Mutating a nanobody against a DUF2935 domain-containing protein

The target was a DUF2935 domain-containing protein from Neobacillus massiliamazoniensis.

Target sequence: MTPTFFNHMVNETEEAMRVFAALTSSQLPSPGPTIHQHLLWLQTAYGHAAGLTDEFDLVEKSWKNKSSEFEWYFQTFYIKAVGLAGYMRTQLAEFPALRRFNQEVNTILLLFMKFLSEVEELFAGKELQATFSQLILDHMYREECYYLTKLSQAAAGVPCPNCDPTKPRAGY

Starting nanobody, numbered sequentially along the chain, as is the target: QVQLVESGGGLVQAGGSLRLSCAASGFTGNPYVTYWYRQAPGKEREWVAAILSLFGLTEYADSVKGRFTISRDNAKNTVYLQMNSLKPEDTAVYYCYVLRIKEYWGQGTQVTVSA

All complexes described here were modelled, and their binding outcomes are predictions rather than measurements.

The first variant combined P31D in CDR1 with L52H in CDR2, and its predicted complex was far looser than that of the starting design. Binder P31 had rested against target E69, W72 and Y73, and binder L52 against target F70, Y73 and L111. The variant could not be placed reliably. Plausibly, aspartate brought a negative charge too near target E69, while histidine was too polar for the leucine's hydrophobic surroundings.

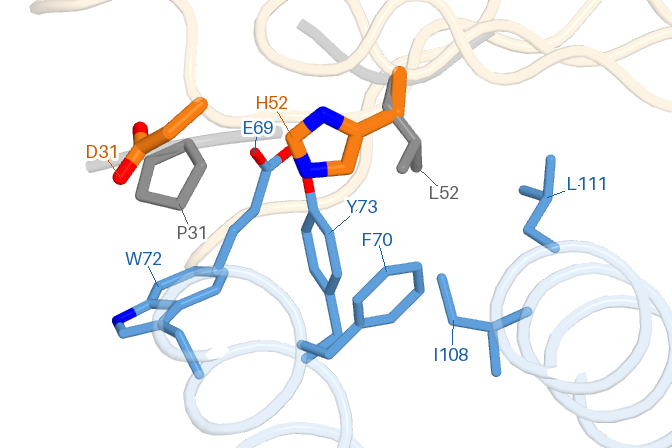
P31D and L52H laid onto the earlier pose near target E69, F70, W72, Y73 and L111, with old side chains gray, new ones orange and target residues blue. In every panel, a dashed line is a polar contact in that particular model; the discussion ignores those that don't recur across predictions.

When Y32I and E103Y were applied to the starting design, binding was predicted to weaken greatly. Binder Y32 had hydrogen-bonded to target Y73 through its backbone, and binder E103, in CDR3, had formed a salt bridge with target K80. Tyrosine could not replace that charge, but with no dependable model of the complex, the cause remained open.

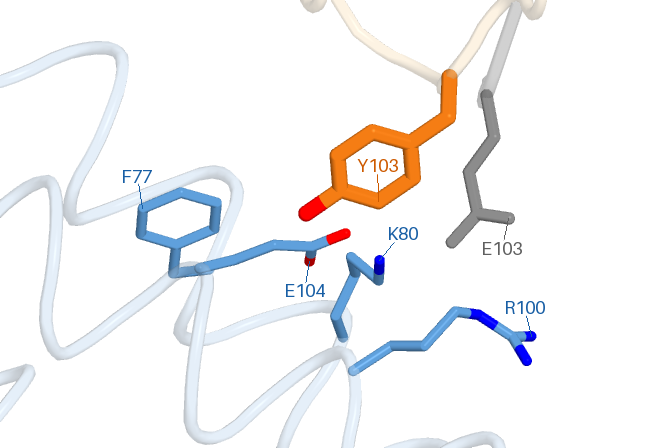
E103Y laid onto the earlier pose near target F77, K80, R100 and E104.

For V33Y with L54N, the predictions placed the variant far below the starting design. Binder V33 had touched target Y73, and binder L54 had lain against target E69. No convincing binding arrangement emerged. A tyrosine ring may have been too large for the valine's place, although the shorter, polar asparagine could also have contributed.

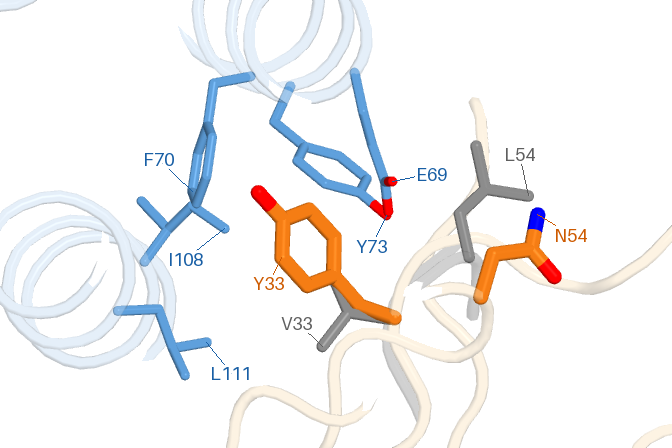
V33Y and L54N laid onto the earlier pose near target E69, F70, Y73 and L111.

Carrying L52R, L54N, F55K and L99I, the binder was expected to attach far less firmly, and its position became uncertain. Binder L52 and F55 had together covered target F70, Y73, L111 and F115, while binder L99 had met target F77 and E104. Burying two charges on a largely hydrophobic patch would be costly, though any of the four mutations could have mattered.

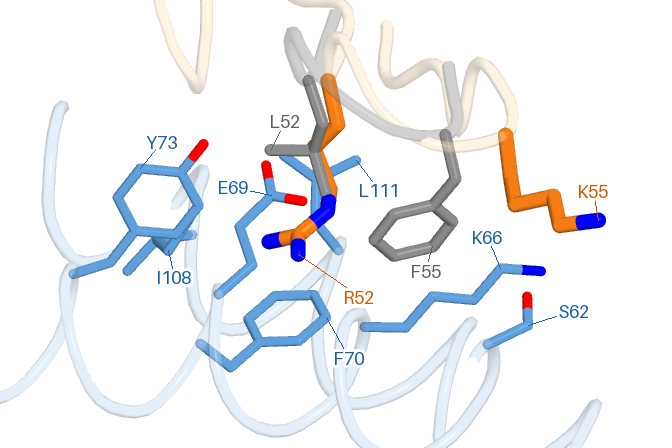
L52R and F55K laid onto the earlier pose near target K66, E69, F70, Y73 and L111.

With T58S and L99R, predicted affinity improved, and the variant became the best design so far. Binder S58 kept the threonine's backbone hydrogen bond to target K114. Binder R99 gave up the leucine's contact with target F77 but formed a salt bridge with target E104. This new pairing may have outweighed both the arginine's closeness to positively charged target K80 and the loss of the bridge between that lysine and binder E103.

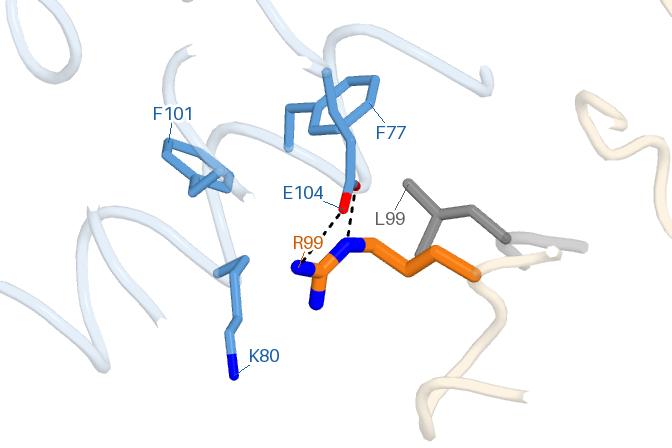
L99R near target F77, K80 and E104.

The complex bearing P31I, F55N, R99V and E103W was predicted to be far looser than with the best design so far. Binder V99 scarcely reached target E104, and binder W103 lost a salt bridge the glutamate had by then formed with target R100. Binder I31 lost proline's contact with target E69 and its backbone hydrogen bond to target W72. New hydrogen bonds, from binder N55 to target K66 and E69 and from binder W103 to target E104, apparently did not compensate.

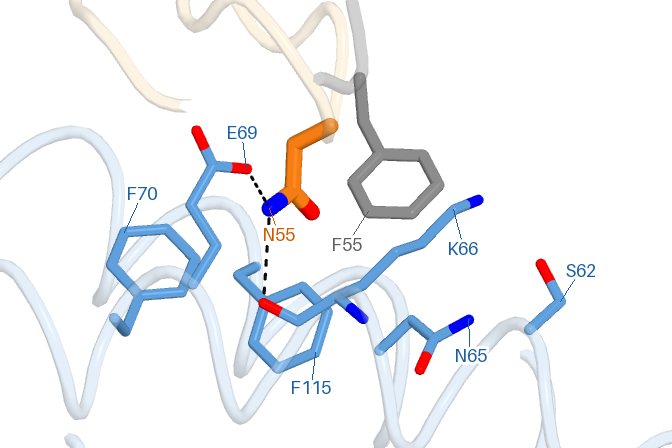
F55N near target K66, E69, F70 and F115.

When L52N and S58T were applied, binding was predicted to weaken sharply, and no reliable complex was obtained. S58T merely restored a threonine that the starting design had accommodated, so suspicion fell on L52N. Asparagine is close to leucine in size, but its polar amide would be a poor partner for target F70, Y73 and L111.

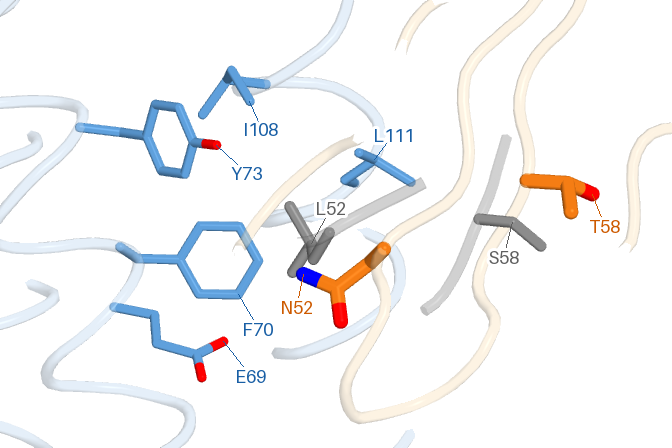
L52N and S58T near target F70, Y73 and L111.

Modelling of V33I with R100S placed the variant above the best design so far, and both mutations were kept. Binder I33 retained the contact with target Y73 and reached target I108, suggesting room for one more carbon. Binder R100 had made no lasting contact, and its serine replacement only brushed target W72 and T76, but neighbouring binder I101 now settled against W72. Either mutation could have supplied the gain.

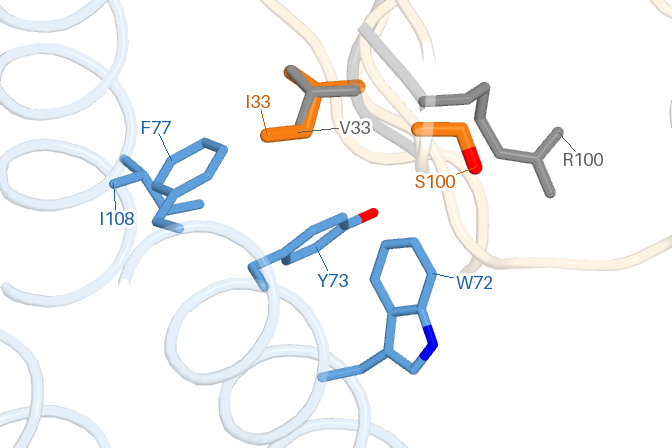
V33I and R100S near target W72, Y73, F77 and I108.

Carrying Y32R and I101R, the binder was expected to attach more firmly, and this became the best design so far. Binder R32 preserved the backbone hydrogen bond to target Y73, added a salt bridge with target E69 and lay against target W72. Arginine suits such a site because its flat, charged end can pair with acids or stack on rings. These gains seem to have offset the loss of contacts with W72 from binder positions 30, 31 and 101.

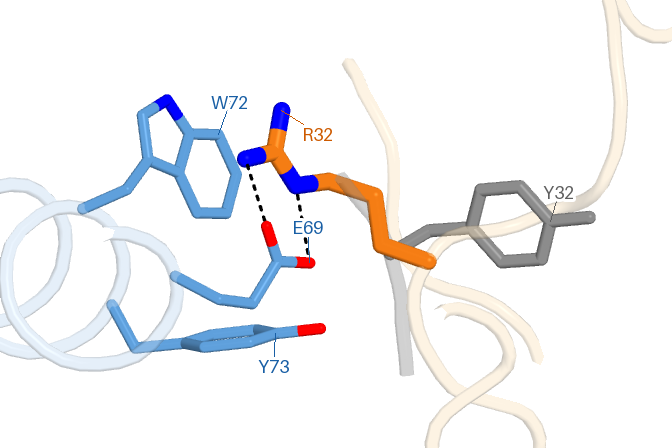
Y32R near target E69, W72 and Y73.

With I33Y and E103Q, predicted affinity fell far below that of the best design so far, and the binder could not be positioned with confidence. Tyrosine at binder position 33 may again have crowded target Y73. Glutamine also removed the charge with which binder E103 had paired with target R100, so the two effects could not be separated.

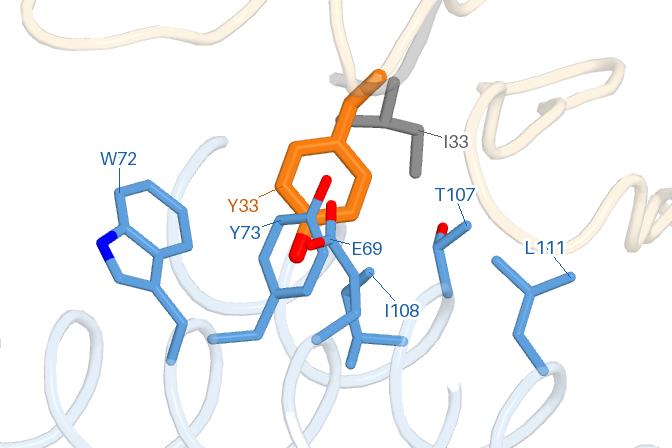
I33Y laid onto the earlier pose near target Y73, T107, I108 and L111.

The complex bearing R32M, F55W, Y97H and E103Y was likely to be much looser than with the best design so far. Binder M32 and Y103 lost the salt bridges to target E69 and R100, respectively. Binder H97, in CDR3, still hydrogen-bonded to target E104 but no longer packed against it. Binder W55 added contact with target F115 and a hydrogen bond to target E69, which seemingly could not repay the losses.

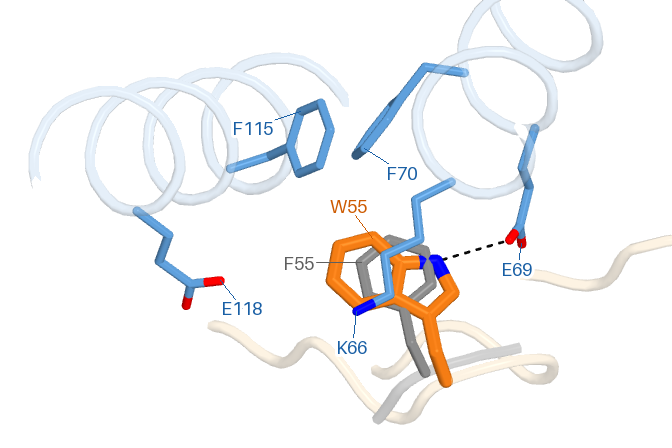
F55W near target K66, E69, F70 and F115.

When R32K, I33L, S58D and R99S were applied, binding was predicted to weaken. Binder K32 kept the salt bridge to target E69 but lost arginine's contacts with target W72 and Y73, while binder L33 stayed against Y73. Binder D58 gained a salt bridge with target K114, and binder S99 exchanged the bridge to target E104 for a hydrogen bond to target K80. Binder L52 also slipped off target L111. The new charge pair may have been worth less than the pairing and packing surrendered.

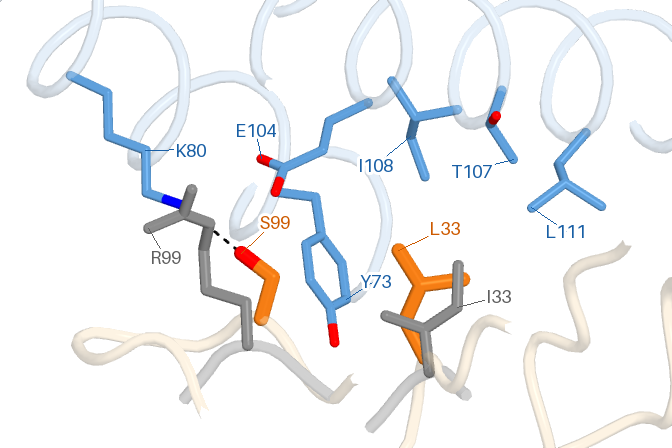
R99S and I33L near target Y73, K80, E104 and L111.

The predictions put P31R with F55I about level with the best design so far, and neither was adopted at this point. Binder R31 lay against target E69, W72 and Y73, where proline no longer made steady contact, but binder R32 lost its hold on E69 and W72. One arginine seems to have displaced the other. Binder I55 kept the contacts with target K66 and F70, suggesting that a ring was not essential there.

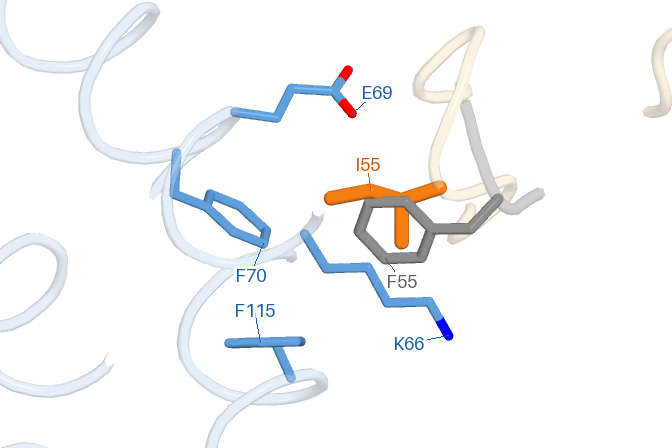
F55I near target K66, E69, F70 and F115.

Carrying P31R, Y35N, S53W and L54R, the binder was expected to attach more firmly, and all four passed into the best design so far. Binder R31 again took over contacts with target E69 and W72 from binder R32, but this time binder R54 supplied a salt bridge to E69, which may explain the different result. Binder N35 only grazed target T107, and W47 in the binder's framework gained a hydrogen bond to that threonine. Binder W53 made no steady contact, leaving its contribution unexplained.

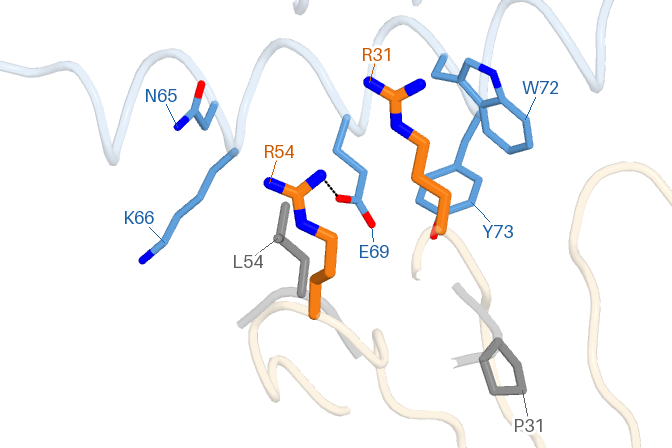
L54R and P31R near target K66, E69, W72 and Y73.

With L57F and R99P, predicted affinity diminished relative to the best design so far. Binder L57, in CDR2, had fitted among target F70, L111, K114 and F115. Phenylalanine kept only F115 of these and met target K66 and E118 instead, as though the ring did not fit the same space. Binder P99 still touched target E104 but lost the salt bridge and the packing against target F77 and K80.

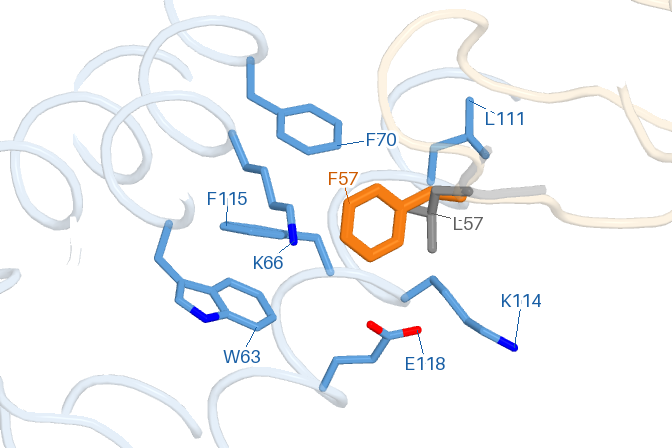
L57F near target K66, F70, L111, F115 and E118.

The complex bearing I33R and S58H was predicted to be far looser than with the best design so far, and its geometry was unresolved. Binder position 58 had bonded to target K114 through its backbone, which histidine could in principle still do. The likelier problem was a long, charged arginine at binder position 33, where a compact hydrophobic side chain had met target Y73.

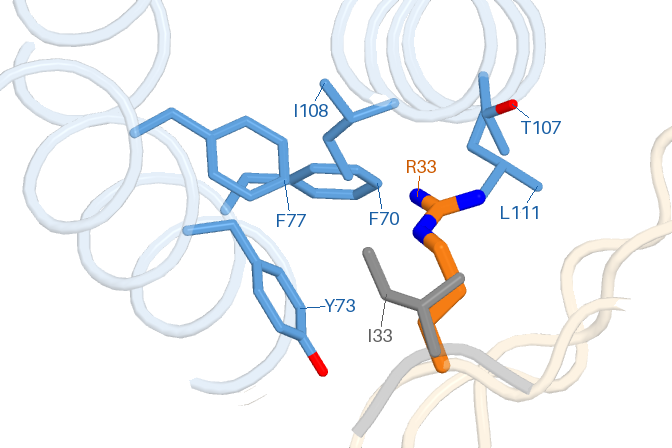
I33R laid onto the earlier pose near target Y73, F77, I108 and L111.

When R31G and N35V were applied, binding was predicted to weaken. Lacking a side chain, binder G31 lost the packing against target W72 and barely approached target E69. Binder V35 made fuller contact with target T107, but binder W47 lost its packing on target Q103 and T107. The local gain at position 35 apparently did not cover these losses.

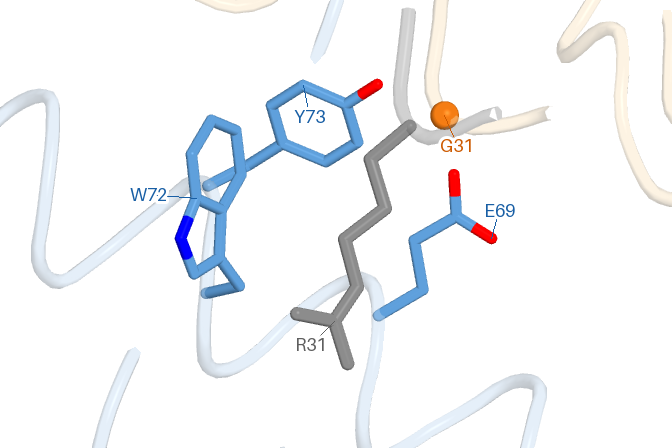
R31G near target E69, W72 and Y73.

The best design overall was therefore the variant that introduced P31R, Y35N, S53W and L54R, on top of T58S, L99R, V33I, R100S, Y32R and I101R. Its interface was modelled with confidence, and it was predicted to bind far better than the starting nanobody.

Its sequence: QVQLVESGGGLVQAGGSLRLSCAASGFTGNRRITNWYRQAPGKEREWVAAILWRFGLSEYADSVKGRFTISRDNAKNTVYLQMNSLKPEDTAVYYCYVRSRKEYWGQGTQVTVSA

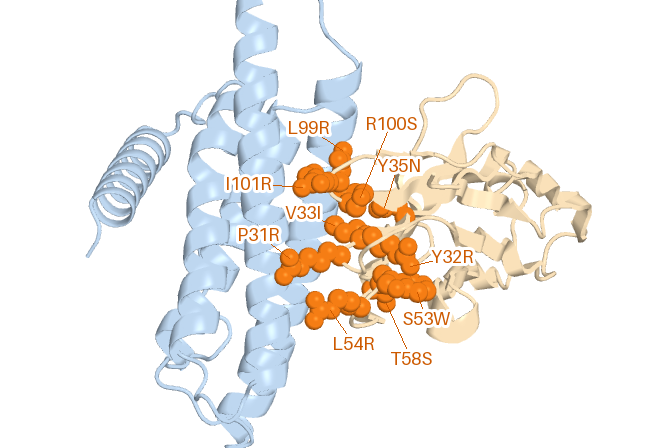
The whole final complex, with the target pale blue, the binder pale orange and side chains that differ from the start as orange spheres.

The predictions favored a hydrophobic centre flanked by complementary charges on this helical surface, although mutations always came in groups and individual preferences remain inferences. At the centre, target F70, Y73, L111 and F115 were best served by leucines at binder positions 52 and 57 and isoleucine at 33. Binder position 55 suited phenylalanine or, apparently, isoleucine. Binder W47 covered target Q103, T107 and L110, while target K114 took a backbone hydrogen bond from binder S58.

Around that centre, the models favored arginines near target E69 and W72, with binder R54 providing the salt bridge and binder R31 and R101 lying against the ring. Target E104 was matched by arginine at binder position 99 and a hydrogen-bonding tyrosine at 97. Binder E103 paired with target R100, and every variant that replaced this glutamate fared far worse.

The changes to avoid, on these predictions, were polar or charged side chains at binder position 52, tyrosine or arginine at 33, and replacement of R99 with a short, uncharged residue. Added hydrogen bonds or salt bridges did not rescue variants that gave up established packing and charge pairs elsewhere.